The target is GlcNAc-PI de-N-acetylase from Thermoactinomycetaceae.

Target sequence: MSRPVVFYAPHADDETLNMGITIAEHVAASRPTYVVLMTRGRLTSALQAINGEIYSGYWKGYHNPSFEGYEPLTKDTLAQARVTEFHHACTQLGVPRENQFVEYLDNPSKEETLEYDEAKAIIRKYIIMFPDADHYTLSYHDVHPDHAHVGQALLDLYNEGEINYYVRFIISMATRMQLESKGDPIPGGGWKDTPTDSTIQQKLINACRCYSAWAPLLGAYAIGYHSVAGQFEKLLDNPFHYLHQPNE

Starting minibinder sequence: LENYTAEEAKELMFETQERVEKLMDDIVENEDDGEEHAKDIKAFQAAVDYLLKLRAQYYELKQ

Structure prediction before any mutation:
């Protein structure tokens, strides 16, 4: 019986951009695979882009919601649409809907941050739920504050003896680009997860497409591609994740 | 680096993270323009350095 594996995605799209290959590989290895979305992601410049307030690289221009036939998004309806993209992407990676969890930790009025204590509390919940799981998240070396908070929380829970199995850290696209720009090595040397075959690669492509789908009447606003299209394109052009072990 | 309050540091971290993401898009978009690409990389490195300093300050303020 394969032990479960739990992935903690700080924001919608992290499960695909930074974890999608590793998730799909564990699913293909017949591991019970769970993905936790830690925040809905309430604030992003994608909101202004979709509402036509700023130029959109996705649209190659300014949106006009009135002419295009949709209501401008609010922070709440943006967050709901991001959760929908997350669910669709996880499904394309092969994660059953009942294994997809959404935590409502965001501050819808002020910020998109994910604090260390909040992340630690969420992770503990899943440690209790899955006492024999391996746990994956973004590195505590990550440049993004929210990613680093989640990574540090997972590391500390591991070092405190609350996790009896493997803990693994994934280098986000932003951190990969920072390391590459300076010629710096990965922590501890690490390793790469690359798609083992064309089935895994197609799952990754399909998951990325969930973040570029534009159909406002169906609630699809391509929020991922309005936000971080360059990261999706870089991943698809050279699909791999770097990973490292705890305390490296 | 200024002596920010915890709230000021948090707001600046969010703004700087948004700028980092924009610069990543520019790096990918301008990959074939050597002069513009080099400019984008330098700006990205500076934004990341600033973000990491803000994060360190925020952590100290939270203690």

All structures here are computer models, and every effect on binding is predicted from them rather than measured.

## Candidate 1: V28H

V28H, in the binder's first helix, is computed to be strongly unfavorable against the starting design, which serves as the template until a candidate improves on it. Valine lies against target G230, whereas the histidine version cannot be placed reliably. A close approach to glycine may leave too little room for a ring.

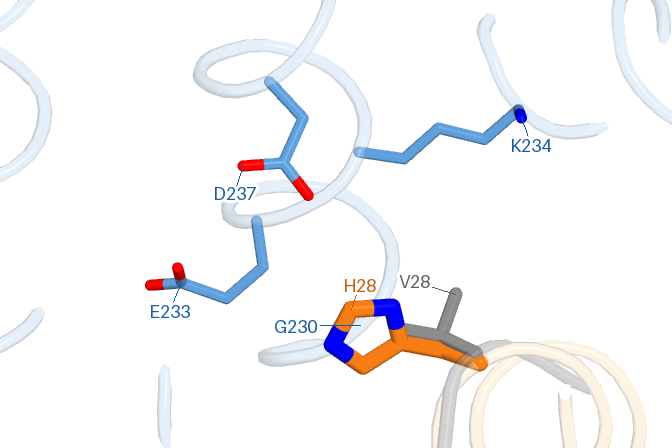
V28H near target G230 and K234, with the old side chain gray, the new one orange and target residues blue. Each close-up shows one of several predicted models, with close polar atoms joined by dashes; the text follows the consensus of the predictions, so the two can differ.

## Candidate 2: A9L

A9L, also in the first helix, is computed to be favorable and joins the template. Neither alanine nor leucine touches the target consistently, so direct contacts do not explain the gain. The larger side chain might improve the binder's internal packing.

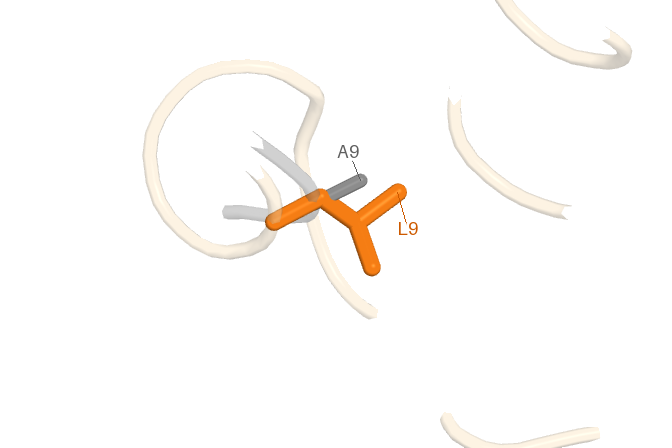
A9L, with no target residue near enough to be drawn.

## Candidate 3: V48S

In the second helix, V48S has a strongly unfavorable computed effect. Valine touches target V143 and Q178, but serine keeps only Q178, and binder V28 loses its contact with target K234. New contacts from binder L52 to target V143 and binder R55 to target A148 do not compensate. A small polar side chain probably covers the nonpolar V143 too poorly.

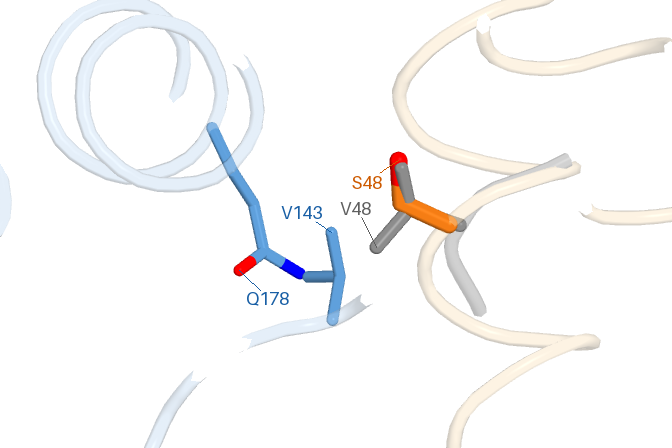
V48S beside target V143 and Q178.

## Candidate 4: M24F

The first-helix mutation M24F is computed to be unfavorable. Methionine nestles among target M173, A174, M177 and Q231, while phenylalanine is modelled on a different patch, at target R124, K125 and I128. Binder E18, V28 and Q45 also lose contacts. The rigid ring may not fit a hollow that flexible methionine can follow.

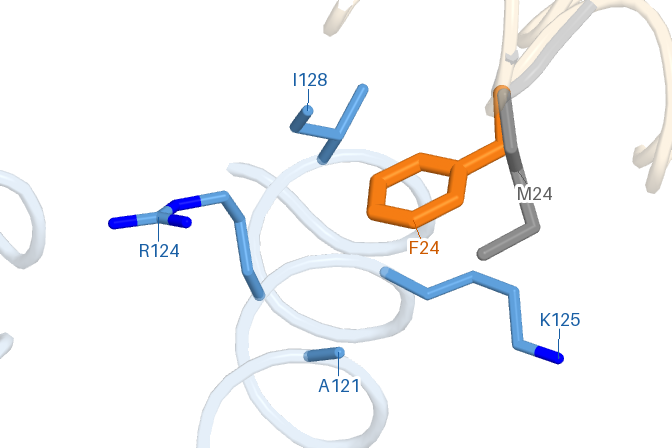
M24F near target R124, K125 and I128, with the old binder laid onto the new pose.

## Candidate 5: V28Q and Q45W

Together, V28Q and Q45W, one in each helix, are computed to be highly unfavorable. In the template, V28 rests against target G230 and K234, and Q45 hydrogen-bonds to the side chain and backbone of target S181. The candidate has no dependable placement. Both mutations add bulk, but their effects cannot be separated.

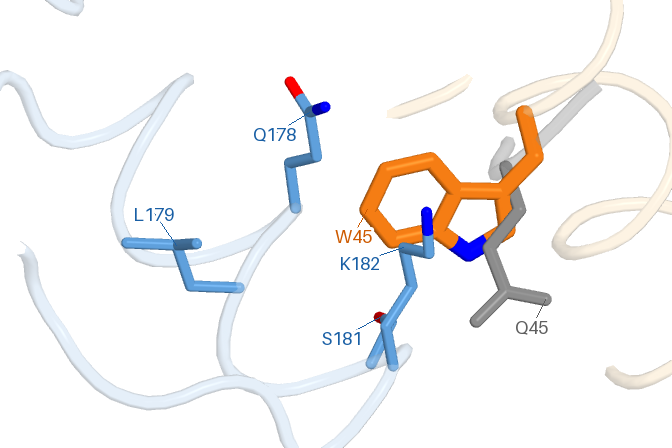
Q45W near target Q178, S181 and K182.

## Candidate 6: Q45H

Q45H alone carries a large computed penalty. Glutamine's hydrogen bonds to target S181 give way to contacts elsewhere, with histidine touching target K120 and A121 and hydrogen-bonding to R124. Binder K10 loses its salt bridge to target E115, and binder M13 and V48 lose contacts too. The ring probably cannot reproduce the reach and bonding geometry of the amide.

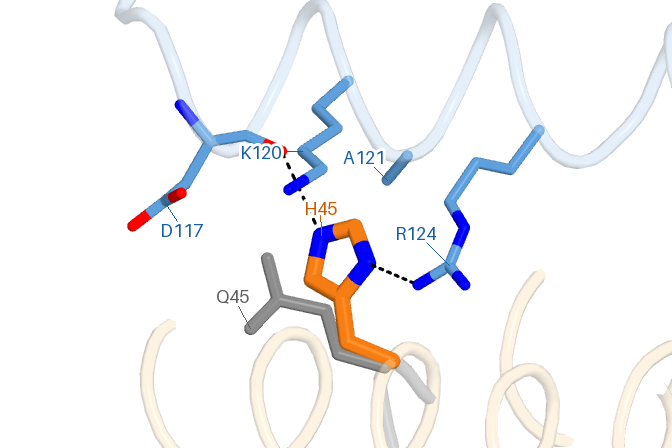
Q45H near target K120, A121 and R124, with the old binder laid onto the new pose.

## Candidate 7: Q17H

Back in the first helix, Q17H is computed to be about neutral, so the template keeps glutamine. Both side chains lean against target H144, and exchanging one polar group for another appears to change little.

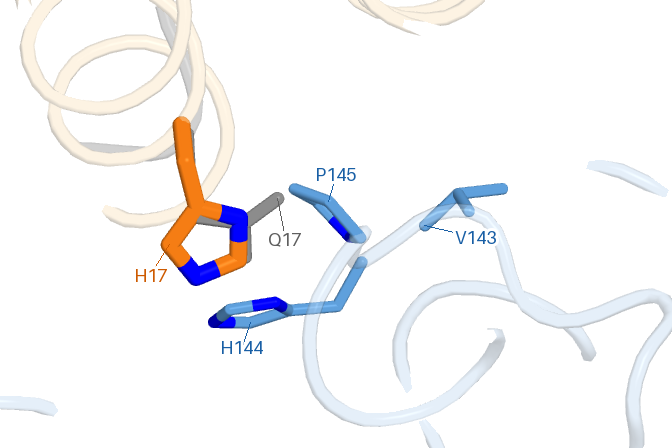
Q17H beside target V143, H144 and P145.

## Candidate 8: D49Y and L51P

The second-helix pair D49Y and L51P is computed to be strongly unfavorable. Template D49 forms a salt bridge with target K182 and L51 touches target P145, but the candidate's position on the target is uncertain. Tyrosine removes the charge and proline tends to break helices, so either or both could be responsible.

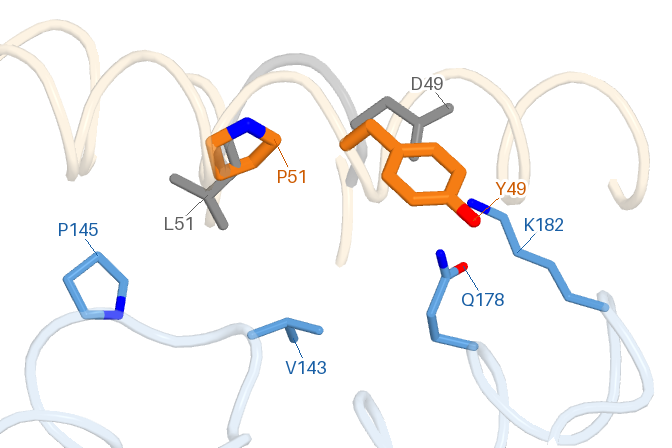
D49Y and L51P near target P145 and K182, with the candidate laid onto the earlier design's pose.

## Candidate 9: M13E

For M13E in the first helix, the computed effect is very unfavorable. Glutamate still touches target P145, as methionine does, but binder E18 loses its hydrogen bond to the backbone of target S45, while binder R55 gains contact with target A148. Placing a charge against a nonpolar proline ring is a plausible cost.

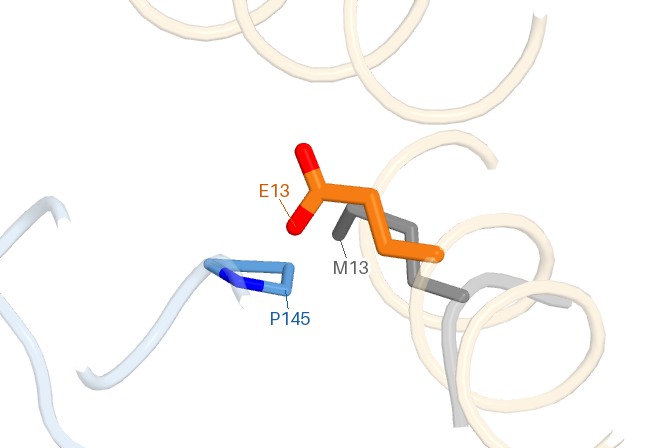
M13E beside target P145.

## Candidate 10: F44L

F44L, in the second helix, is computed to be strongly unfavorable. Phenylalanine lies against target M177 and Q178, and with leucine no trustworthy arrangement emerges. Hydrophobicity alone seems insufficient here, perhaps because leucine lacks the broad, flat face of the ring.

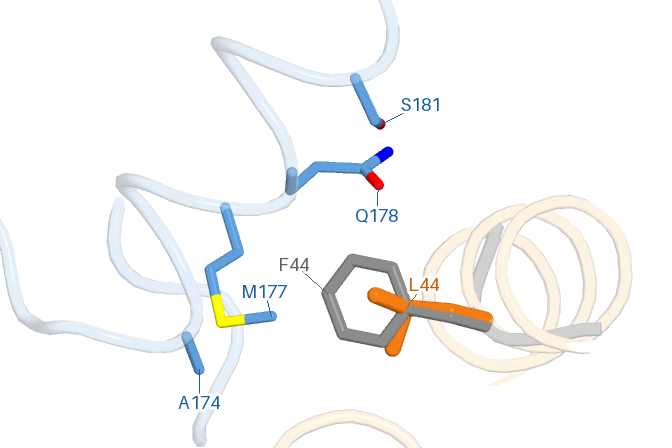
F44L near target M177 and Q178, with the candidate laid onto the earlier design's pose.

## Candidate 11: F44W

At the same position, F44W also gives a highly unfavorable prediction. The model offers no reliable replacement for phenylalanine's fit against target M177 and Q178. Tryptophan is aromatic but larger, which suggests that size and shape matter as well.

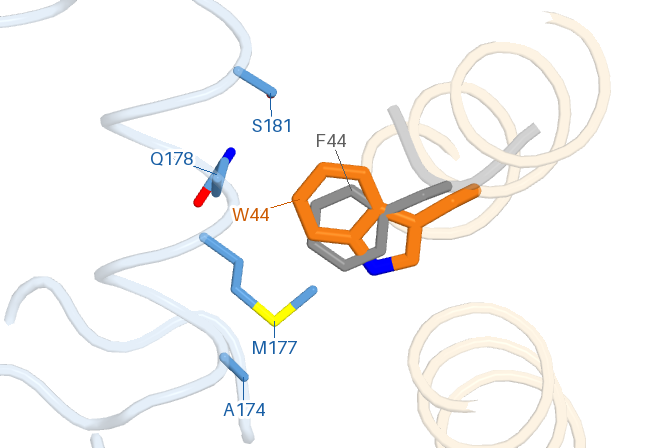
F44W near target A174, M177, Q178 and S181.

## Candidate 12: F14E

The first-helix mutation F14E is computed to be very unfavorable. Phenylalanine covers target L43 and T44, whereas glutamate touches target T113 instead. Binder E18 loses its hydrogen bonds to target S45, and binder V28 parts from target K234. The ring may both shield L43 from water and hold the helix where E18 can reach its partner.

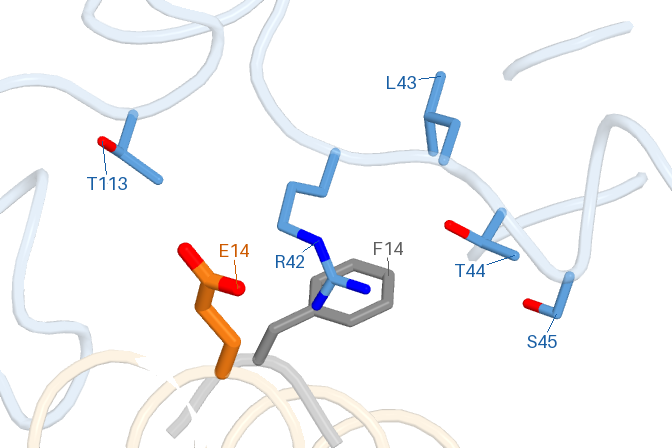
F14E near target L43, T44, S45 and T113.

## Candidate 13: F44S

With F44S, the computed outcome is strongly unfavorable. Serine hydrogen-bonds to target Q178 but gives up the ring's packing against M177 and Q178. Binder M24 loses target M173 and Q231, and binder V28 loses target K234, although binder D25 gains target V228. A hydrogen bond appears to be a poor trade for this much nonpolar surface.

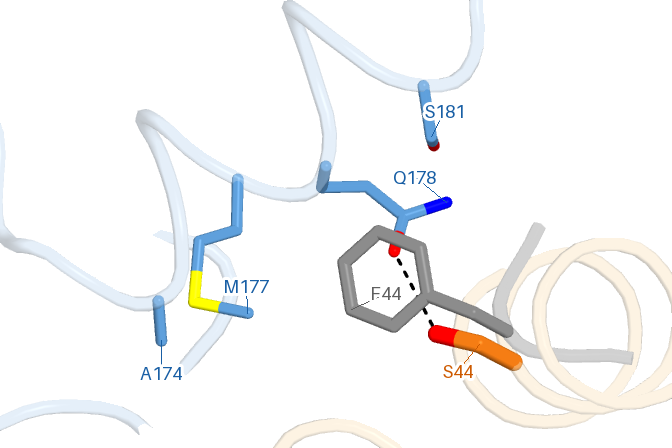
F44S beside target M177 and Q178.

## Candidate 14: Q17M

Q17M is computed to be favorable and is carried forward with A9L. Methionine touches target H144, just as glutamine and histidine do, so the contact partner does not explain the difference. A flexible, nonpolar chain may settle against the target's ring with less cost for shedding water than either polar residue.

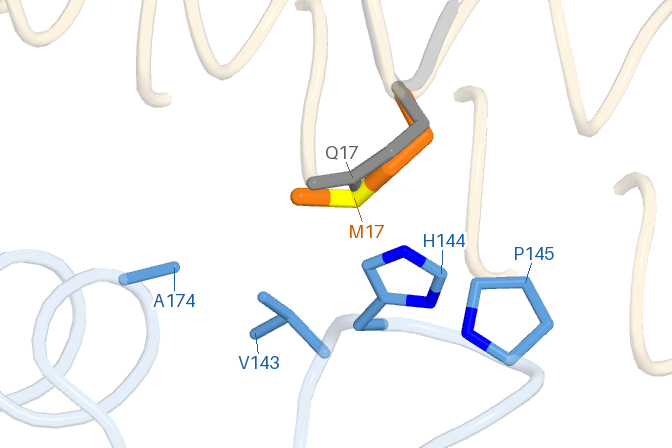
Q17M near target V143, H144, P145 and A174.

## Candidate 15: A6I and Y59K

Combining A6I in the first helix with Y59K in the second is computed to be favorable, and both enter the template. Position 6 has no lasting target contact before or after. Tyrosine touches and hydrogen-bonds to target H149, while lysine has no consistent partner. Elsewhere, binder F14 gains contact with target T44 and binder V28 loses target G230. These shifts do not clearly explain the gain, and neither mutation can be credited alone.

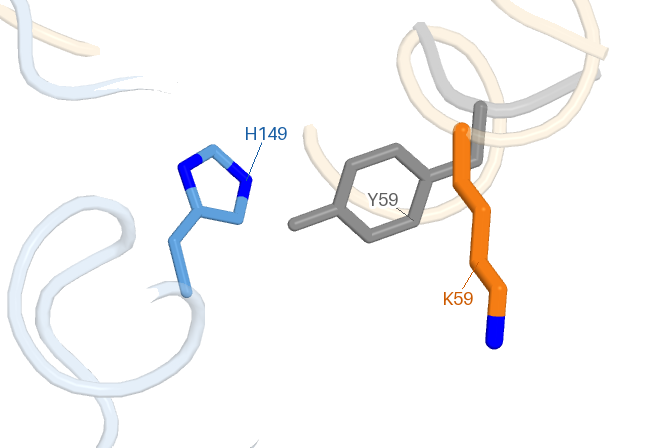
Y59K near target H149.

## Candidate 16: Q45Y

On the updated template, Q45Y is computed to be unfavorable. Tyrosine rests against target K182 instead of hydrogen-bonding to target S181. Binder D49 loses its salt bridge to K182, although binder V28 regains target G230. As with histidine, a ring seems a poor substitute for the amide.

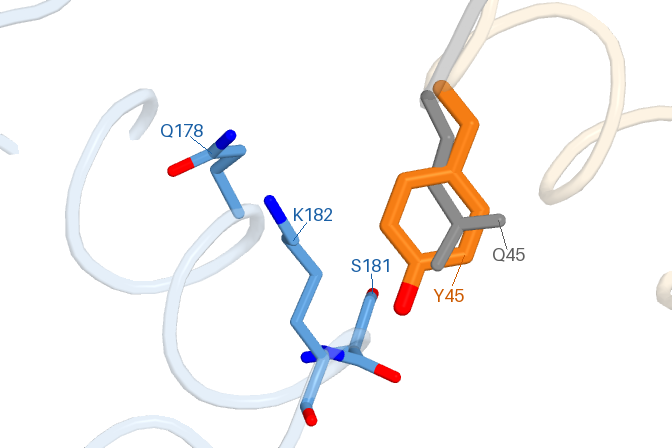
Q45Y beside target Q178, S181 and K182.

## Candidate 17: F44N and V48L

The prediction for F44N with V48L, a turn apart in the second helix, is unfavorable. Leucine keeps valine's contacts with target V143 and Q178, but asparagine holds none of phenylalanine's. Binder F14 and M24 lose contacts, while binder M17 gains some and binder K10 forms a salt bridge with target E115. Losing the ring is the likelier cause given the other F44 mutations, but V48L is not tested alone.

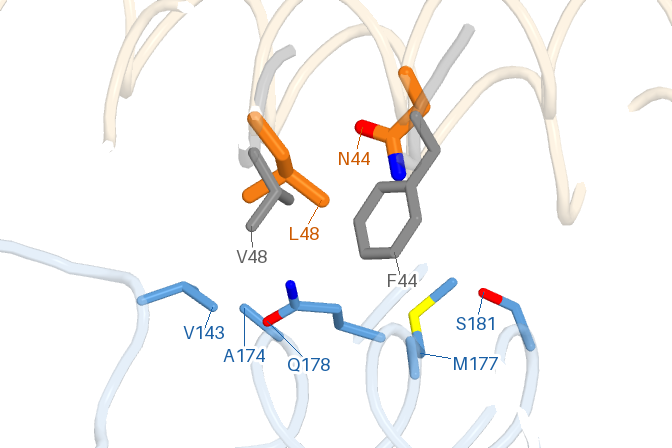
F44N and V48L near target V143, M177 and Q178.

## The resulting design

The best design is candidate 15, which carries A6I, A9L, Q17M and Y59K. It is computed to be far more favorable than the start, and its interface is modelled with confidence.

Final sequence: LENYTIEELKELMFETMERVEKLMDDIVENEDDGEEHAKDIKAFQAAVDYLLKLRAQYKELKQ

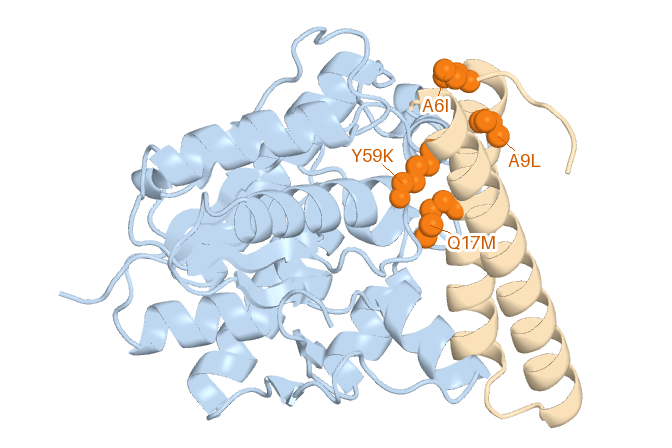
The whole final complex, with the target pale blue, the binder pale orange and side chains that differ from the start as orange spheres.

## What the target wants

The predictions favor nonpolar side chains of closely matched shape on both binder helices: F14 against target L43 and T44, M24 among target M173, A174, M177 and Q231, F44 against target M177 and Q178, and V48 against target V143 and Q178. Position 44 looks especially selective, as smaller, larger and polar replacements all fare worse. Methionine is preferred at binder position 17, beside target H144, and compact valine at 28, near target G230 and K234.

Among polar contacts, the predictions favor keeping binder Q45 hydrogen-bonded to target S181. The final model also pairs binder E18, D25, D49, R55 and Y58 with target S45, G230, K182, D142 and E115, respectively, though none of these is mutated alone.

They argue against glutamate at binder positions 13 and 14, rings at 24, 28 and 45, serine at 48, and the D49Y and L51P pair. Positions without steady target contact are also worth exploring, as the predicted gain from A9L shows.